# Reading a nanobody interface with a DUF2442 protein

The starting design is a 115-residue nanobody that meets its target, a DUF2442 domain-containing protein from Pseudomonadota, with all three CDR loops and part of its framework.

Target sequence: MTPTAINIITAEQVGDFRIRLEFDDRTEQTVDFKPFLTHALHPDIRAWLDPARFATFRLEYGELVWGDYDLCFPVIDLYRNQIEHSASLEAVA

Starting nanobody: QLQLVESGGGLVQAGGSMRLSCAASRNFGYGRDGWHRQAPGKQRELVAKIEYDYIYYADSVKGRFTISRDNTKNTVYLQMNSLKVEDTAVYYCAAWLYFEARMYWGQGTQVTVSS

Predicted starting complex, target first:
Amino acid sequence: MTPTAINIITAEQVGDFRIRLEFDDRTEQTVDFKPFLTHALHPDIRAWLDPARFATFRLEYGELVWGDYDLCFPVIDLYRNQIEHSASLEAVA
Amino acid sequence: QLQLVESGGGLVQAGGSMRLSCAASRNFGYGRDGWHRQAPGKQRELVAKIEYDYIYYADSVKGRFTISRDNTKNTVYLQMNSLKVEDTAVYYCAAWLYFEARMYWGQGTQVTVSS
């Protein structure tokens, strides 16, 4: 059985680089983006450590997005609260 | 650099079928691949995506469109059946690149559904 993708229905900033997310199955996660952004080696990722730029996130069709998808994460990674987790980092560069 | 090339678009009669392909120039992440579309004067919308082994379809295409991926060819497909005039749009494939945490986009392919 192919699992159905989950969608984000609300996103609220609740601290420096922390966003509370509610999903359409009523699960909630508070995701801290600062460790990911700080530990990233790529300068384009680190550029989002500017609080004003970070605050520009939005929801687009159930996905959390900055800019024109200039920073984004698979919704499953957010749902599992695992944005630094190896699944995203194991993808071949 | 990652390059995505769409193919398979064109003109089709309502009720017909069409298959879009998106070939990547090199290996890329598999965290999230998908198809978006934009009709003139409309906001770009997500049509279908694969996140690992999870699949999403927009309500407007559910049951008619099927997304699939062939990792051996670095290619993502969108099979579109029972096409409607409302499906007319430029279709863009998109691939998430994990080490940049951002999307890469194809140039788009026109799909036109005539009544």

Residues are numbered sequentially along each chain, without an antibody scheme. CDR1 reaches target Glu63 and Pro74, while CDR2 lies against the target's N-terminal loop and the helix beginning at Val75. CDR3 follows the target loop around Cys72, and the framework covers target Tyr61, Asp68 and Tyr69.

All structures and outcomes here come from computation, not from measurement. Each variant is built on, and compared with, the best design so far, called the incumbent.

## Glu51→Ile

How does Glu51→Ile affect affinity? Predicted affinity falls sharply. In CDR2, Glu51 hydrogen-bonds to the backbone of target Val75 and Ile76, despite the like charge of target Glu63 nearby. Isoleucine's side chain cannot make these bonds, which may explain why the variant has no reliable modelled placement.

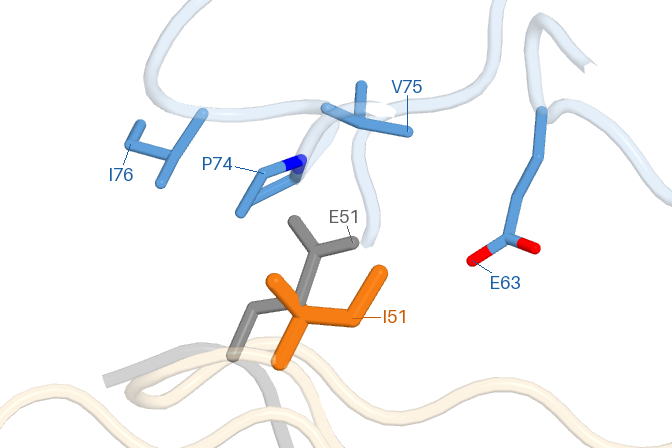
Glu51→Ile near target Glu63, Val75 and Ile76, with the old side chain gray, the new one orange and target residues blue. These views use one predicted model apiece and draw its polar contacts as dashes; a bond that most other predictions lack is treated as absent in the text.

## Arg32→Tyr + Tyr54→Arg

Would this pair be preferred over the incumbent? No, the incumbent is predicted to bind far better. CDR1 position 32 trades its salt bridge with target Glu63 for a hydrogen bond and leaves target Pro74. In CDR2, position 54 loses target Pro3, and neighboring Ile55 loses its backbone bond to target Ala5. Either mutation could be responsible.

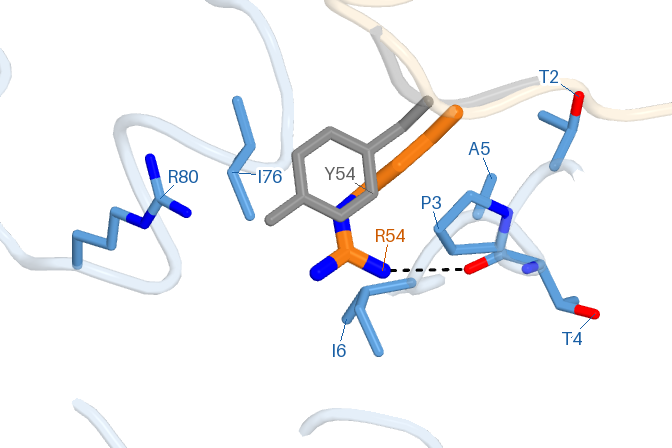
Tyr54→Arg beside target Pro3, Thr4, Ala5 and Ile76.

## Phe28→Leu

Does Phe28→Leu hurt binding? No, predicted binding is essentially unchanged. Neither side chain makes lasting contact from this CDR1 position, and binder Glu100 slips off target His42 at no apparent cost. The incumbent stays.

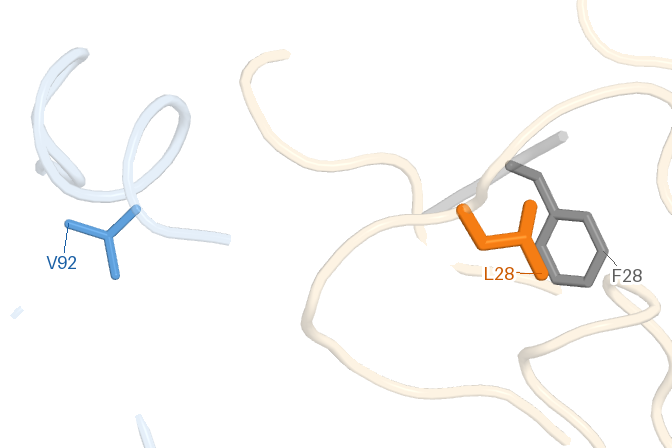
Phe28→Leu, shown with target Val92.

## Arg102→Glu

Is Arg102→Glu going to bind worse? Yes, far worse in the prediction. CDR3's Arg102 rests against target Asp70, whereas glutamate only grazes it, plausibly because the two acids repel. Farther away, CDR2 loses contacts with target Thr2 and Ala5.

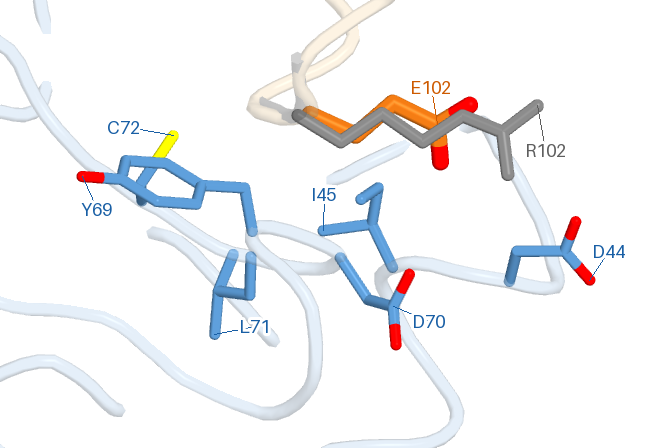
Arg102→Glu near target Asp44, Tyr69 and Asp70.

## Arg32→His + Arg102→Lys

Should this pair go into affinity maturation? No; it is predicted to undermine binding severely. Binder His32 offers target Glu63 a hydrogen bond in place of a salt bridge, and binder Lys102, though still positive, only brushes target Asp70. New contacts elsewhere apparently fail to compensate, and the two mutations' effects cannot be separated.

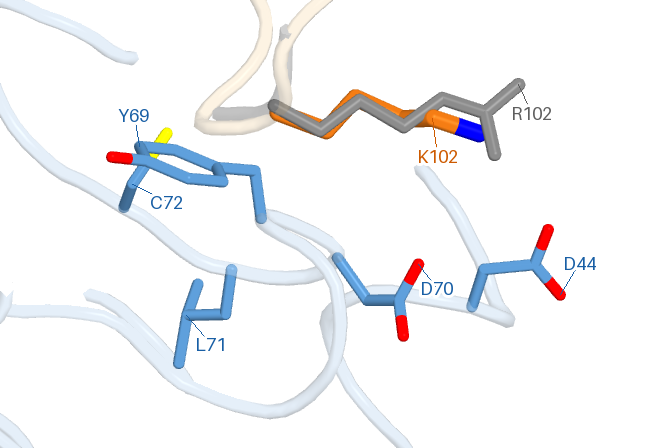
Arg102→Lys near target Asp44, Asp70 and Cys72.

## Tyr54→Lys

What is the expected outcome of Tyr54→Lys? Probably unchanged binding, so the incumbent stays. Lysine gives up target Pro3 but still lies against target Thr4, Ala5 and Ile76, suggesting that its long chain can stand in for the ring.

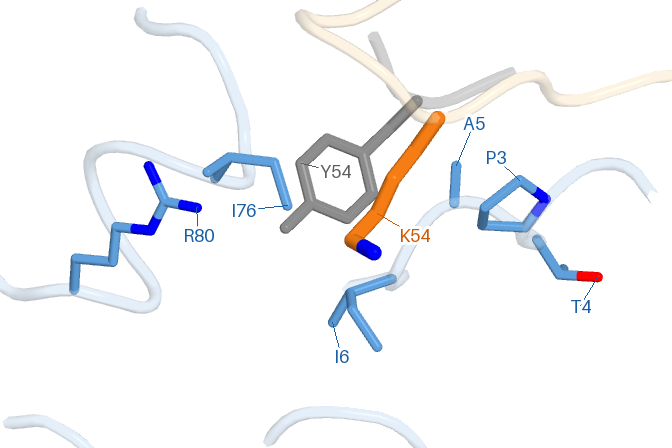
Tyr54→Lys beside target Thr4, Ala5 and Ile76.

## Asp53→Gln

What does Asp53→Gln do to affinity? It has no discernible predicted effect and is not kept. Both CDR2 side chains merely skim target Thr2 and Pro3, so the charge seems to matter little.

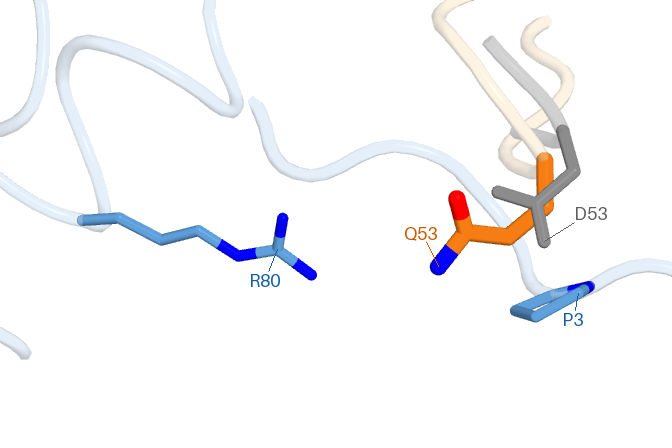
Asp53→Gln, shown with target Pro3 and Arg80.

## Arg32→Lys

Would Arg32→Lys be preferred over the incumbent? No, the incumbent is predicted to bind better. Lysine keeps the salt bridge to target Glu63 and the contact with target Pro74, but binder Trp96 stops packing against target Cys72. Charge alone seems insufficient; arginine's broad, flat tip may also help arrange its neighbors.

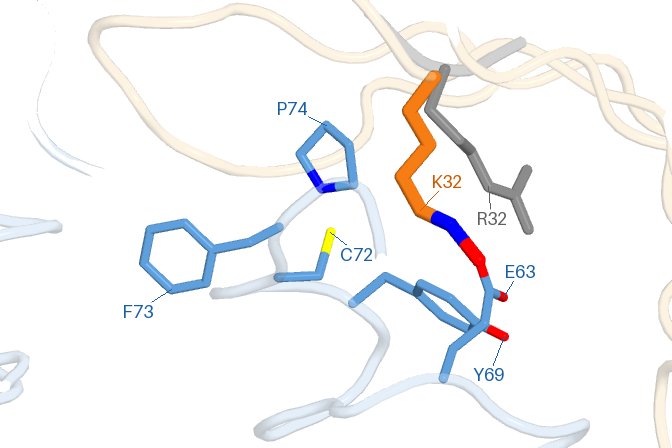
Arg32→Lys near target Glu63, Cys72 and Pro74.

## Glu51→Tyr + Ala101→Thr

Does this pair hurt binding? Yes, predicted binding suffers badly. No dependable complex emerges, so only the old contacts offer clues. The variant removes the carboxylate at binder position 51 and adds a branch at CDR3's Ala101, which sits against target Phe36 and pairs backbones with target Cys72. Losing Glu51 could be explanation enough.

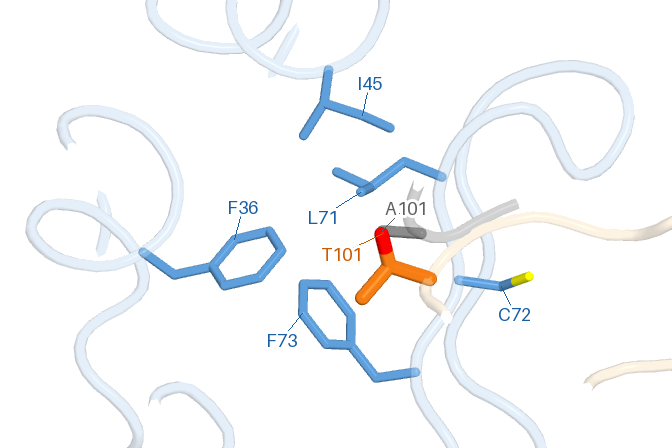
Ala101→Thr near target Phe36, Ile45 and Cys72.

## Arg32→Pro + Glu100→Ser

Is this variant going to bind worse? Yes, it is predicted to. Binder Pro32 still touches target Pro74 but cannot form a salt bridge with target Glu63. In CDR3, Ser100 lacks the old contact with target His42, and binder Ile55 loses its backbone bond to target Ala5. Each mutation's share is unclear.

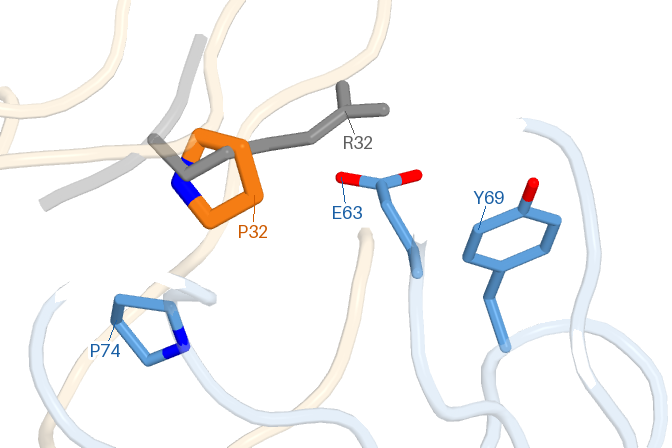
Arg32→Pro near target Glu63, Tyr69 and Pro74.

## Glu51→Trp + Tyr54→Glu

Does this pair belong in affinity maturation? No; it seems to weaken modelled binding greatly, leaving the nanobody's placement uncertain. A bulky ring replaces the acid that bonded to the backbone of target Val75 and Ile76, while a charge replaces the ring lying on target Ala5 and Ile76. Either could disturb CDR2.

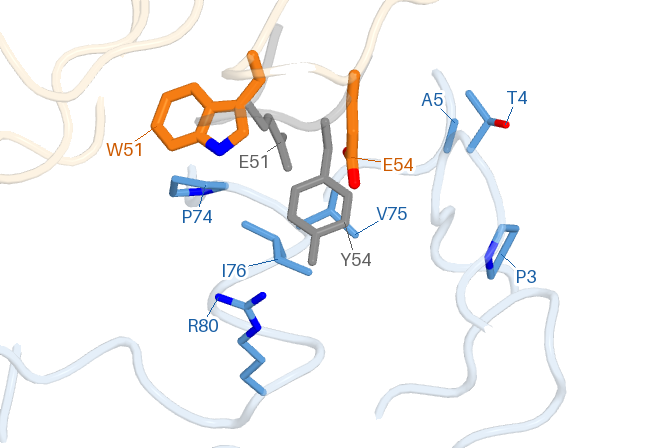
Glu51→Trp + Tyr54→Glu, shown with target Ala5, Val75 and Ile76.

## Phe99→Glu

What is the expected outcome of Phe99→Glu? Probably improved binding, and this variant becomes the incumbent. In CDR3, Phe99 leans on target His42, whereas glutamate finds no steady partner. The contacts do not explain the gain.

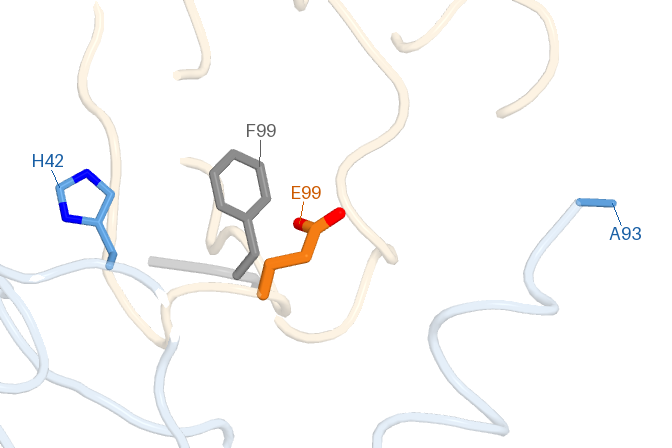
Phe99→Glu, shown with target His42 and Ala93.

## Gly29→Tyr + Glu51→Gly

How does this pair affect affinity? Predicted affinity drops steeply, and the complex cannot be modelled with confidence. CDR1's Gly29 has no stable contact to lose, while glycine at binder position 51 removes the side chain that bonded to the target helix. That loss is the likelier cause, though it is not isolated here.

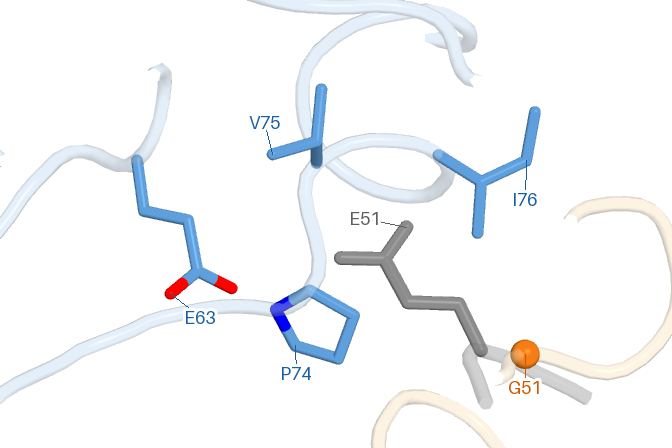
Glu51→Gly near target Pro74, Val75 and Ile76.

## Trp96→Phe + Glu100→Gly

Would this pair be preferred over the incumbent? Yes, it is predicted to bind far better, and both CDR3 mutations are carried forward alongside Glu99. Phe96 gives up tryptophan's hydrogen bond to the target Cys72 backbone but stays against target Cys72, Phe73 and Pro74. Binder Gly100 largely releases target His42, and binder Arg102 loses a salt bridge to target Asp44.

In exchange, binder Leu97 gains packing with target Glu90, binder Tyr98 with target Phe36, and binder Glu51 with target Ile76. A smaller ring and a flexible glycine may let the loop settle more snugly, but neither mutation can be credited alone.

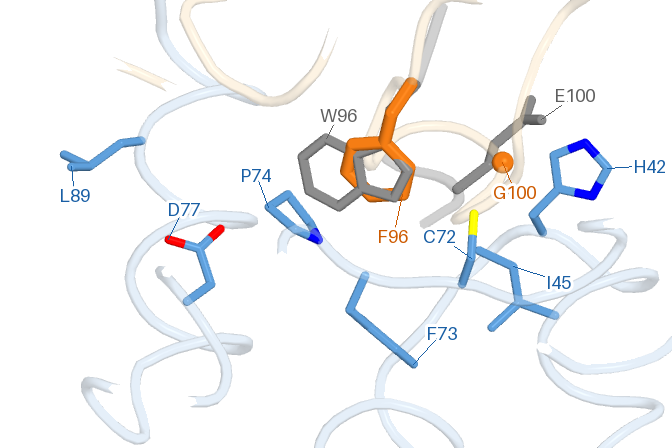
Trp96→Phe + Glu100→Gly near target His42, Cys72, Phe73 and Pro74.

## Gly31→Phe + Ile55→Asn

Does this pair hurt binding? No, computed binding is about the same, and the incumbent stays. CDR1's Phe31 reaches target Ser86 and Glu90, and binder Tyr52 gains a hydrogen bond to that serine. CDR2's Asn55 keeps the backbone bonds to target Pro3 and Ala5 but leaves target Thr2, while binder Arg102 loses its salt bridge to target Asp70. Gains and losses may cancel.

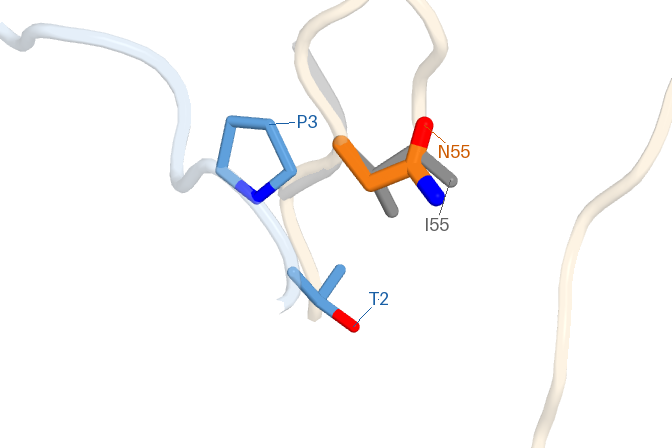
Ile55→Asn beside target Thr2 and Pro3.

## Leu97→Tyr + Met103→Asn

Is this variant going to bind worse? Yes, much worse by prediction. In CDR3, position 97 shifts from target Glu90 to Val92. Binder Asn103 holds on to target Tyr69 but, being shorter and more polar than methionine, misses target Cys72. Binder Arg32 also leaves target Pro74, and binder Tyr98 loses contacts with target Ala87 and Glu90. Either mutation could drive this loosening.

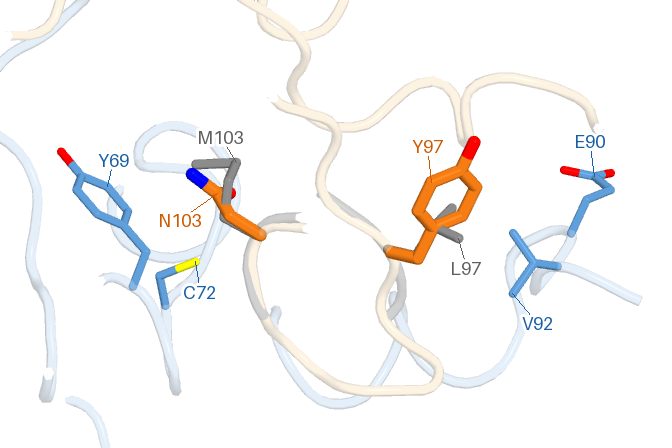
Leu97→Tyr + Met103→Asn, shown with target Tyr69, Cys72, Glu90 and Val92.

## The resulting design

The best design carries Trp96→Phe + Phe99→Glu + Glu100→Gly. Its interface is confidently modelled, and it is predicted to bind far better than the starting nanobody.

Final sequence: QLQLVESGGGLVQAGGSMRLSCAASRNFGYGRDGWHRQAPGKQRELVAKIEYDYIYYADSVKGRFTISRDNTKNTVYLQMNSLKVEDTAVYYCAAFLYEGARMYWGQGTQVTVSS

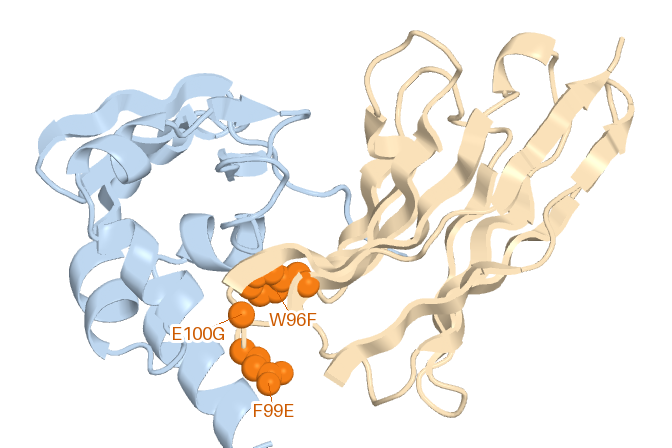
The whole final complex, with the target pale blue, the binder pale orange and the mutated side chains as orange spheres.

## What this target wants from a binder

The predictions favor glutamate at binder position 51, where it can accept backbone hydrogen bonds at the start of a target helix. Every variant replacing it fares far worse. They also favor arginines at binder positions 32 and 102, facing target Glu63 and Asp70. Lysine at 32 and glutamate at 102 are best avoided.

In CDR3, the favored arrangement combines Phe96 and Gly100 with Glu99. Binder Tyr98 then nestles among target Phe36, Phe73, Pro74 and the helical residues from Ile83 to Glu90. Binder Ala101 and Met103 pair backbones with target Cys72 and Tyr69, and the predictions support keeping the hydrophobic binder pair Leu97 and Met103.

Binder positions 28, 53 and 54, and 31 together with 55, each tolerate a substitution without predicted gain. They look like the safer places to vary while the charged anchors and CDR3 packing stay intact.